Side-chain replacements in a minibinder against dephospho-CoA kinase

This largely helical site on dephospho-CoA kinase mixes nonpolar side chains with acidic and basic ones. A binder has to cover the nonpolar surface while leaving the neighboring charges either a partner or access to water. All structures and binding outcomes described here are computed, and none comes from an assay.

Target sequence: MRVIGLTGGVGAGKSMVLSILKKEYGAEVIKADEVAHQLMEPGKEGYLALTKALGKGFLNPDGTIDRKALAACIFQDDRVRETVDDIIHPMVWKTIRHKISASQAGLIVVEFAIMNEKTDEAWEEMWYVRTSKENRIRRLAENRGYTREHSERIIASQASESEFLSRCTRVIENDGSMEEVRGQLAEILKNRA

Starting binder, 63 residues: LIDYTSMSDEEMPKEANRLLEEGVASGDFEPFFHLMAQVGARLFSDRERMQLAFLFKALPGID

Co-folded model of the target and the binder:
């Protein structure tokens, strides 16, 4: 079993890399943000713990989380923020470890939206998907309808390449074709028998 | 490139909240993180900024 962390900036094409790994290498893909979202669904472990700790003031009338209200509380009130983090962060990590230990896949890829989260060093590698500024602008325009100006603001807001590379063990270049990405993955994974 | 370093202490929480609301609506929190990277230390510790980044990505229906 090989466990790989995957990260990259907005518009870098992480989903294409994940799709190749899933479809062509049989990878099990775990998205950390999806795990968190699932834990916060009504009746789930995270939801129940948050309701017990904070009461129901951040809920919509239908019982779902009012995410705008909760985000505002997390930003404005350090006691709420610490309480939510102390509940959710360990549950997400525990769930990811559980999914890894229960998996029969030969390859597991855990996608992180942000590099500064606590990660288990049990993974063999942390990969960074790299794409040029011009290609990210083009992809954001095509896929999300963003103006160049909006995309430039987003790209400027991300961590520097050197900050990413200090936390990653490998770079996947995604400036060319899908076939060029496949070639990189084939070389990296050739010893996976 | 937006430079927030001259933003007043009164204006900064308002702009941060506006960018947060945009992130919740769009699923794109990078403008909020950019403001926080430049001036978030005036409001939050390094640990608190890391918590905010994690928690905002964890919120339901985001990204």
């Amino acid at each position: 079993m090989r466990v790989i962390g995957l990260t990259g900036g907005v518009g870098a094409g992480k989903s294409m890399v994940l799709s190749i790994l899933k479809k062509e290498y049989g990878a099990e893909v775990i998205k950390a943000d999806e795990v968190a979202h699932q834990l916060m669904e009504p009746g789930k472990e995270g939801y129940l713990a948050l309701t017990k700790a904070l009461g129901k003031g951040f809920l919509n009338p239908d019982g779902t989380i009012d995410r705008k209200a909760l985000a505002a509380c997390i930003f404005q009130d350090d006691r709420v923020r610490e309480t939510v983090d102390d509940i959710i962060h360990p549950m997400v990590w525990k769930t990811i470890r559980h999914k890894i230990s229960a998996s029969q896949a030969g390859l597991i890829v855990v996608e992180f939206a942000i590099m500064n989260e606590k990660t288990d060093e049990a993974w063999e590698e942390m990969w960074y998907v790299r794409t040029s500024k011009e290609n990210r602008i083009r992809r954001l325009a095509e896929n999300r309808g963003y103006t160049r100006e909006h995309s430039e603001r987003i790209i400027a807001s991300q961590a520097s390449e050197s900050e990413f590379l200090s936390r990653c063990t490998r770079v996947i270049e995604n400036d060319g074709s899908m076939e060029e990405v496949r070639g990189q993955l084939a070389e990296i994974l050739k010893n996976r028998a | 490139l937006i430079d927030y370093t001259s933003m007043s202490d009164e204006e900064m929480p308002k702009e941060a909240n506006r960018l947060l609301e945009e992130g919740v609506a769009s699923g794109d929190f990078e403008p909020f993180f950019h403001l926080m990277a430049q001036v978030g230390a005036r409001l939050f510790s390094d640990r608190e900024r890391m918590q905010l980044a994690f928690l905002f990505k964890a919120l339901p229906g985001i990204d």

The starting binder is the first lead. Its helix 3 supplies most of the interface, while side chains from all three helices gather around target Phe75. Every replacement is in the binder, and each variant is built on, and compared with, the current lead.

1. With p.Phe44Asp + p.Glu48Leu + p.Phe54Met, predicted binding is much weaker. In the lead, loop residue Phe44 rests against target Phe75. On helix 3, Glu48 pairs with target Arg81, and Phe54 lies against target His89 and Val92. The variant cannot be placed reliably. Losing both aromatic rings and a salt bridge is a plausible cause, but the effects cannot be separated.

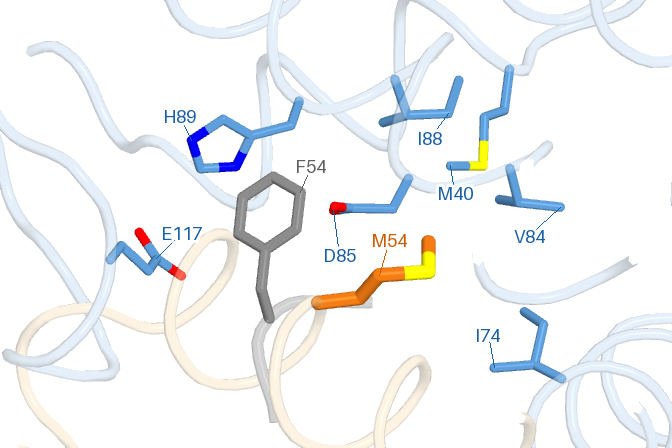
Binder p.Phe54Met is overlaid on the lead's pose near target Ile88 and His89, with the old side chain gray, the new one orange and target residues blue. Each close-up shows one of several predicted models, with close polar atoms joined by dashes; the text counts only contacts that most of the models share.

2. The replacement p.Asn17Ala leaves predicted binding essentially unchanged. Asn17 on helix 1 only grazes target Gln76, whereas alanine settles against it. The amide appears dispensable here, and the lead is retained.

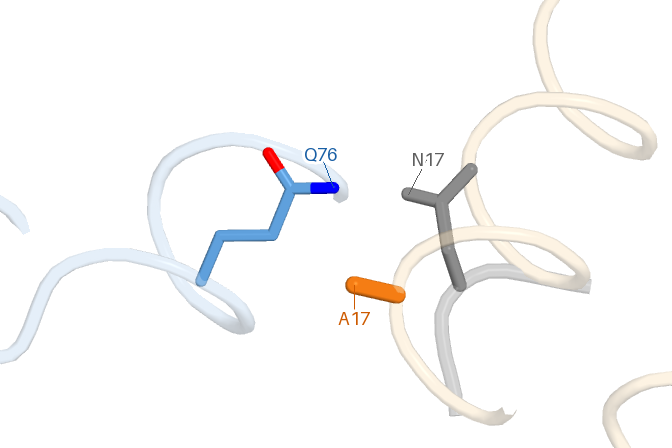
Binder p.Asn17Ala is shown beside target Gln76.

3. Combining p.Val24Ile + p.Asp28Met + p.Gln51Glu weakens predicted binding. Binder Val24 (helix 1) and Asp28 (loop) have no persistent contacts, but Gln51 on helix 3 hydrogen-bonds to target Glu82 and Asp85. Those acids may repel glutamate, although no dependable pose is available to check this.

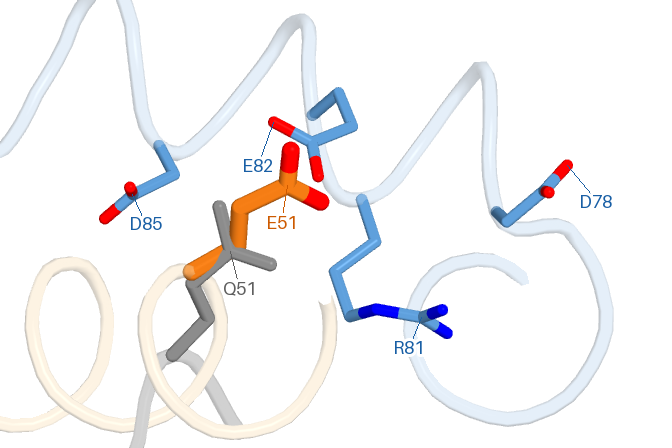
Binder p.Gln51Glu is overlaid on the lead's pose near target Arg81, Glu82 and Asp85.

4. For p.Asn17Ala + p.Arg47Glu + p.Gln51Asp, predicted binding is weaker, and the placement is uncertain. Helix 3 gives up Arg47, which forms a salt bridge with target Glu82, along with the hydrogen-bonding amide of Gln51. Because p.Asn17Ala alone is neutral, the likelier cause is the pair of new carboxylates facing an acidic patch.

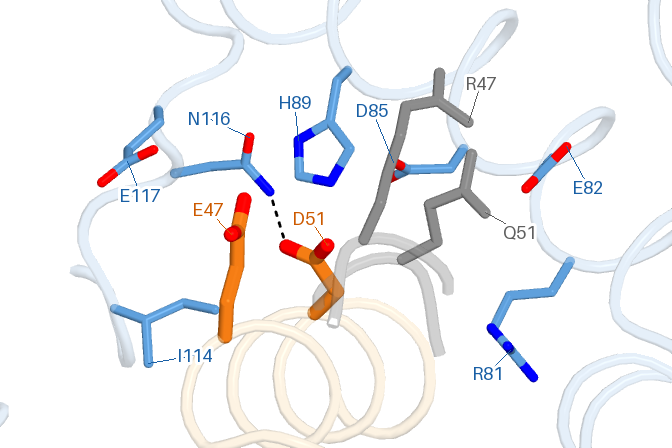
Binder p.Arg47Glu + p.Gln51Asp is shown with target Arg81, Glu82 and Asp85.

5. The variant p.Ile2Leu + p.Phe56Arg has far weaker predicted binding and no reliable pose. Loop residue Ile2 makes no lasting contact, while Phe56 on helix 3 sits against target Ala71, Ile74 and Phe75. Burying a charge on this nonpolar patch is probably costly.

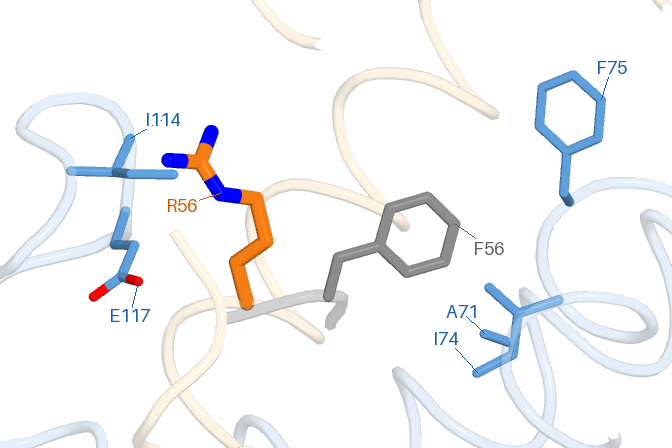
Binder p.Phe56Arg is overlaid on the lead's pose near target Ala71, Ile74 and Phe75.

6. With p.Phe44Val + p.Leu55Ile + p.Ala58Ile, predicted binding weakens. In the lead, loop residue Phe44 contacts target Phe75. On helix 3, Leu55 meets target Ile74 and Asp85, and Ala58 brushes target Ala36, His37 and Met40. The new contacts are uncertain. Loss of the ring may matter, as may placing two beta-branched residues in a helix.

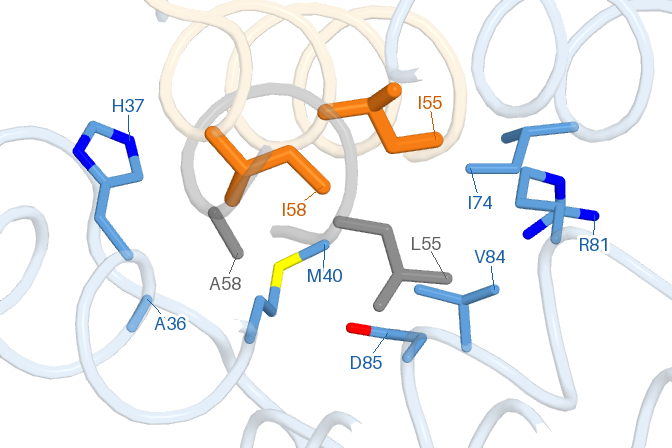
Binder p.Leu55Ile + p.Ala58Ile is shown with target Ala36, His37, Ile74 and Asp85.

7. On helix 1, p.Ala16Glu + p.Asn17Gln gives weaker predicted binding. Binder Ala16 lies against target Phe75, and binder Asn17 skims target Gln76. A larger, charged group beside the ring may fit poorly, but the variant yields no trustworthy pose and neither replacement is tested alone.

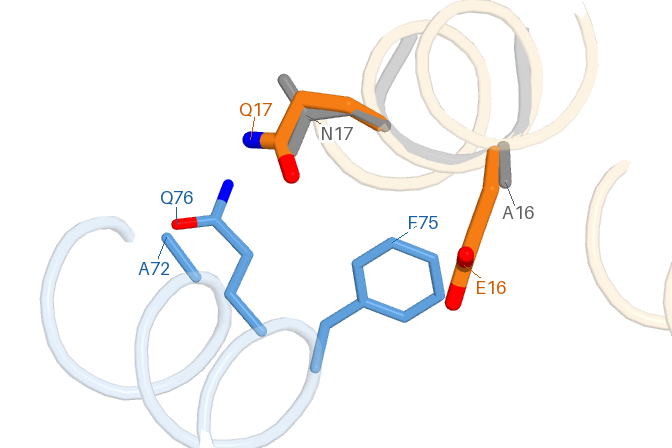
Binder p.Ala16Glu + p.Asn17Gln is overlaid on the lead's pose near target Ala72, Phe75 and Gln76.

8. Alone, p.Phe54Glu makes predicted binding much weaker, with no settled pose. Helix 3 loses the ring that covers target His89 and Val92. The position evidently matters, probably because a carboxylate cannot supply that packing and would lie near target acids.

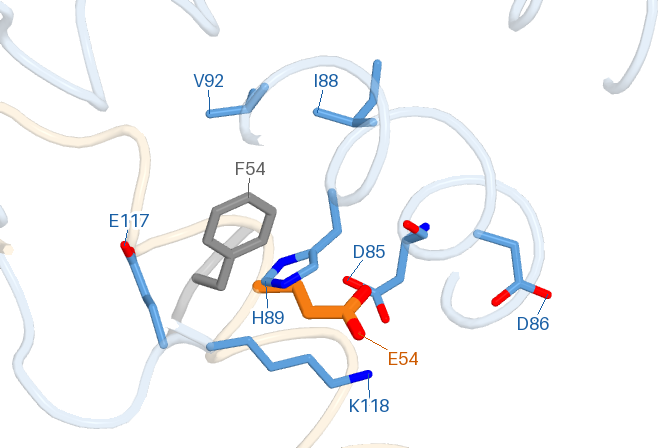
Binder p.Phe54Glu is overlaid on the lead's pose near target Asp85, His89, Val92 and Glu117.

9. With p.Pro60Leu, predicted binding is much stronger, and the variant becomes the current lead. Pro60, late in helix 3, makes a backbone hydrogen bond to target Arg67, whereas leucine lies across target Arg67, Lys68 and Ala71. The pose shifts, adding hydrogen bonds from binder His34 to target His150 and from the binder Ala58 backbone to target Arg67. Leucine plausibly covers the aliphatic stems of the basic residues, and removing proline may steady the helix.

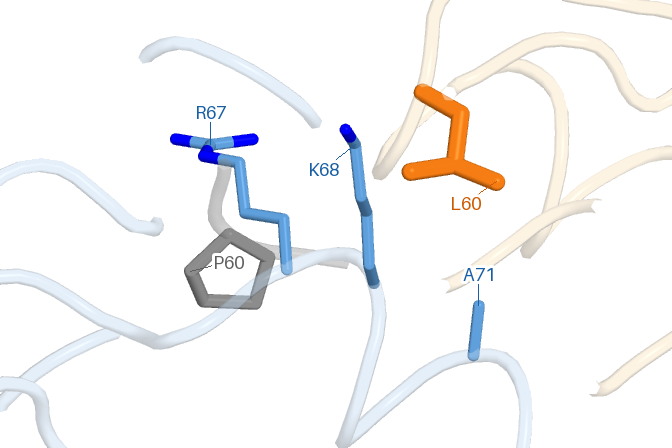
Binder p.Pro60Leu is shown with target Arg67, Lys68 and Ala71, the old binder overlaid on the new pose.

10. The pair p.Gln38Thr + p.Ala58His weakens predicted binding. On helix 2, position 38 loses a marginal contact with target Arg153. On helix 3, histidine trades the backbone hydrogen bonds of Ala58 with target His37 and Arg67 for bonds to target Asp33 and the Ile114 backbone. Binder His34 also leaves target His150. The new bonds apparently do not repay these losses.

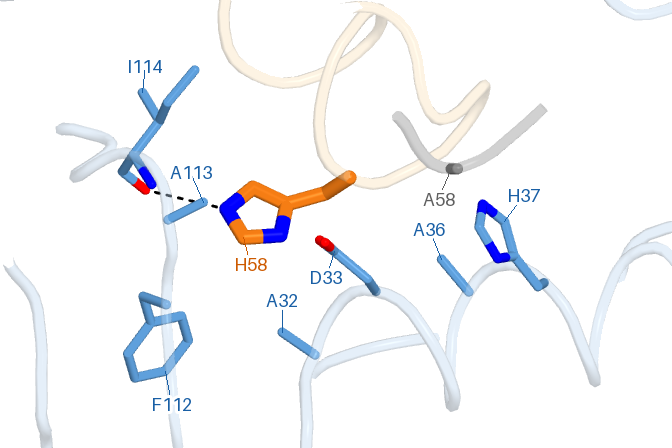
Binder p.Ala58His is shown with target Asp33, His37, Ala113 and Ile114.

11. For p.Leu20Asn + p.Ala53Ser, predicted binding is far weaker. Position 20 on helix 1 keeps target Ala72 and Phe75 but loses Gln76, and position 53 on helix 3 loses target Ile114. Binder His34 parts from target His150, although some packing appears elsewhere. Both replacements put polar groups at largely nonpolar contacts, which may explain the decline.

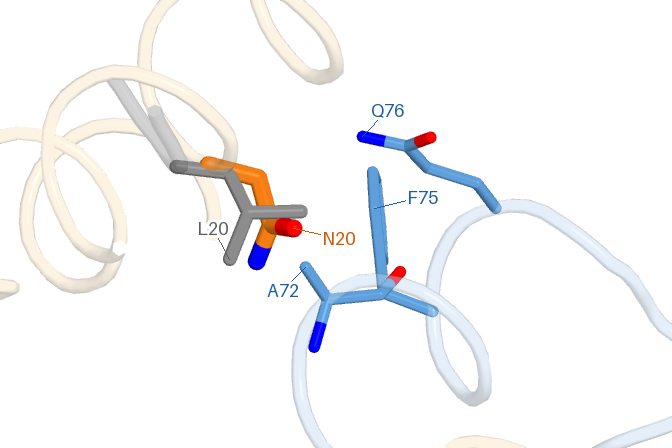
Binder p.Leu20Asn is shown with target Ala72, Phe75 and Gln76.

12. With p.Phe33Tyr, predicted binding is about the same, so the current lead stays. Phe33 on helix 2 has no stable contact, whereas tyrosine reaches target His150 and Ile154. Binder His34 loses its hold on that histidine, so gains and losses may cancel.

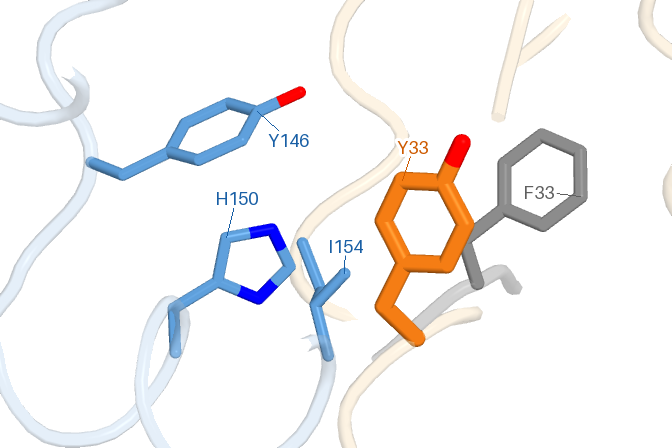
Binder p.Phe33Tyr is shown with target Tyr146, His150 and Ile154.

13. The combination p.Phe33Tyr + p.Leu55Tyr strengthens predicted binding and is carried forward. On helix 3, Tyr55 keeps leucine's contacts with target Ile74, Val84 and Asp85, adds Ile88, and hydrogen-bonds to Asp85. Binder Tyr33 meets target His150, Arg153 and Ile154. Since p.Phe33Tyr alone is neutral, Tyr55 probably drives the gain, its ring and hydroxyl suiting a nonpolar patch edged by an acid.

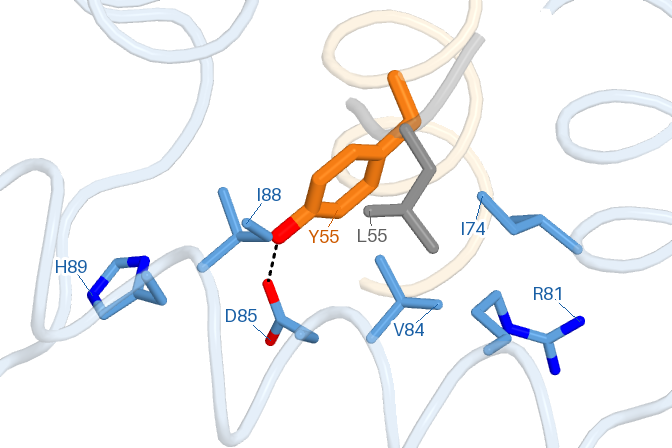
Binder p.Leu55Tyr is shown with target Ile74, Val84, Asp85 and Ile88.

14. On helix 1, p.Pro13Lys + p.Ala16Gly + p.Asn17Ala gives stronger predicted binding and becomes the current lead. Pro13 has no regular partner, but lysine touches target Gln76 and forms a salt bridge with target Asp78. Gly16 retains little of alanine's contact with target Phe75, and position 17 exchanges that ring for target Ala72 while keeping Gln76. The charge pair is a plausible contributor, though no variant isolates it.

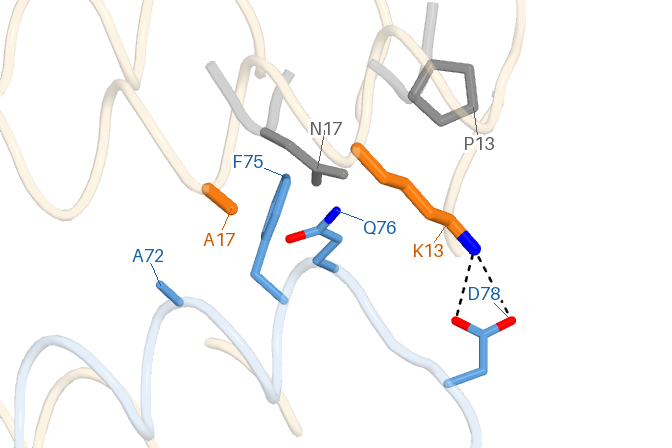
Binder p.Pro13Lys + p.Asn17Ala is shown with target Ala72, Phe75, Gln76 and Asp78.

15. The replacement p.Glu21Leu makes no appreciable difference to predicted binding and is not kept. Glu21 on helix 1 touches target Ala72, and leucine also reaches target Lys68. Binder Met50 meanwhile loses target Met115, perhaps offsetting the added packing.

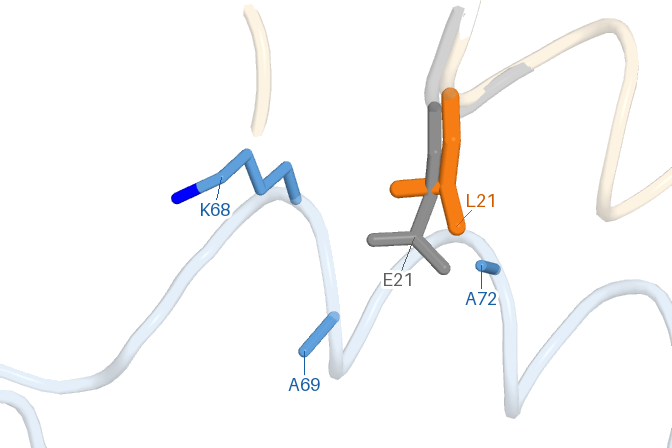
Binder p.Glu21Leu is shown with target Lys68, Ala69 and Ala72.

16. With p.Ala37Thr + p.Ala58Arg + p.Asp63Glu, predicted binding is much weaker. Position 37 on helix 2 loosens its contact with target Arg153. Arg58 on helix 3 gains a salt bridge with target Asp33 but loses the backbone bond to target His37. Terminal Glu63 preserves the salt bridge with target Arg144. Elsewhere, binder Asp46 and Arg49 lose hydrogen bonds to target Ser160 and Gln158, respectively. These mixed changes do not readily explain so large a decline.

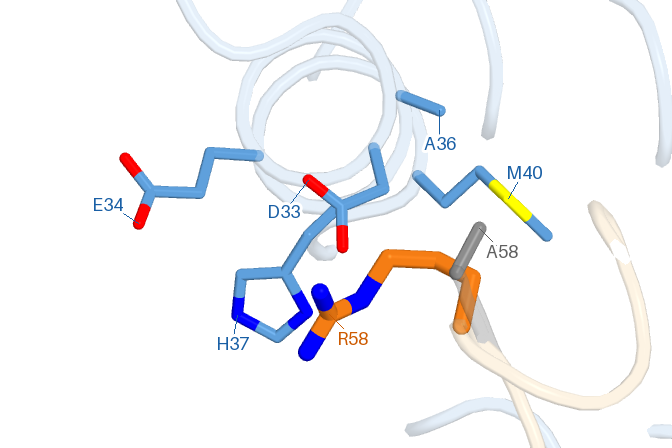
Binder p.Ala58Arg is shown with target Asp33, Ala36 and His37.

The best design is variant 14, which carries p.Pro13Lys + p.Ala16Gly + p.Asn17Ala + p.Phe33Tyr + p.Leu55Tyr + p.Pro60Leu. Its predicted binding is much stronger than that of the starting binder, and its interface is modelled with confidence.

Final sequence: LIDYTSMSDEEMKKEGARLLEEGVASGDFEPFYHLMAQVGARLFSDRERMQLAFYFKALLGID

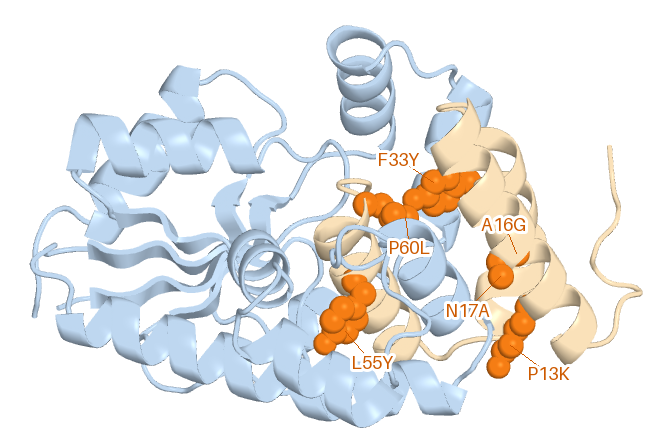
The final complex shows the target in pale blue and the binder in pale orange, with side chains that differ from the start as orange spheres.

The predictions favor an interface carried by large nonpolar side chains on binder helix 3. The clearest evidence is for Leu60, against target Arg67, Lys68 and Ala71, and for phenylalanine over glutamate at position 54, although that ring ends up beside target Ala32, Asp33 and Ala36. Binder Tyr55 combines packing with a hydrogen bond to target Asp85, while binder Phe32, Met36, Phe44, Leu52 and Phe56 surround target Phe75.

Less certainly, because the replacements come in groups, the predictions favor lysine at binder position 13 opposite target Asp78, a neutral amide at 51, and nonpolar residues at 20 and 53. They disfavor acids at binder positions 16, 44, 47 and 51, arginine at 56, and bulky side chains in place of Ala58, even when these add hydrogen bonds or a salt bridge.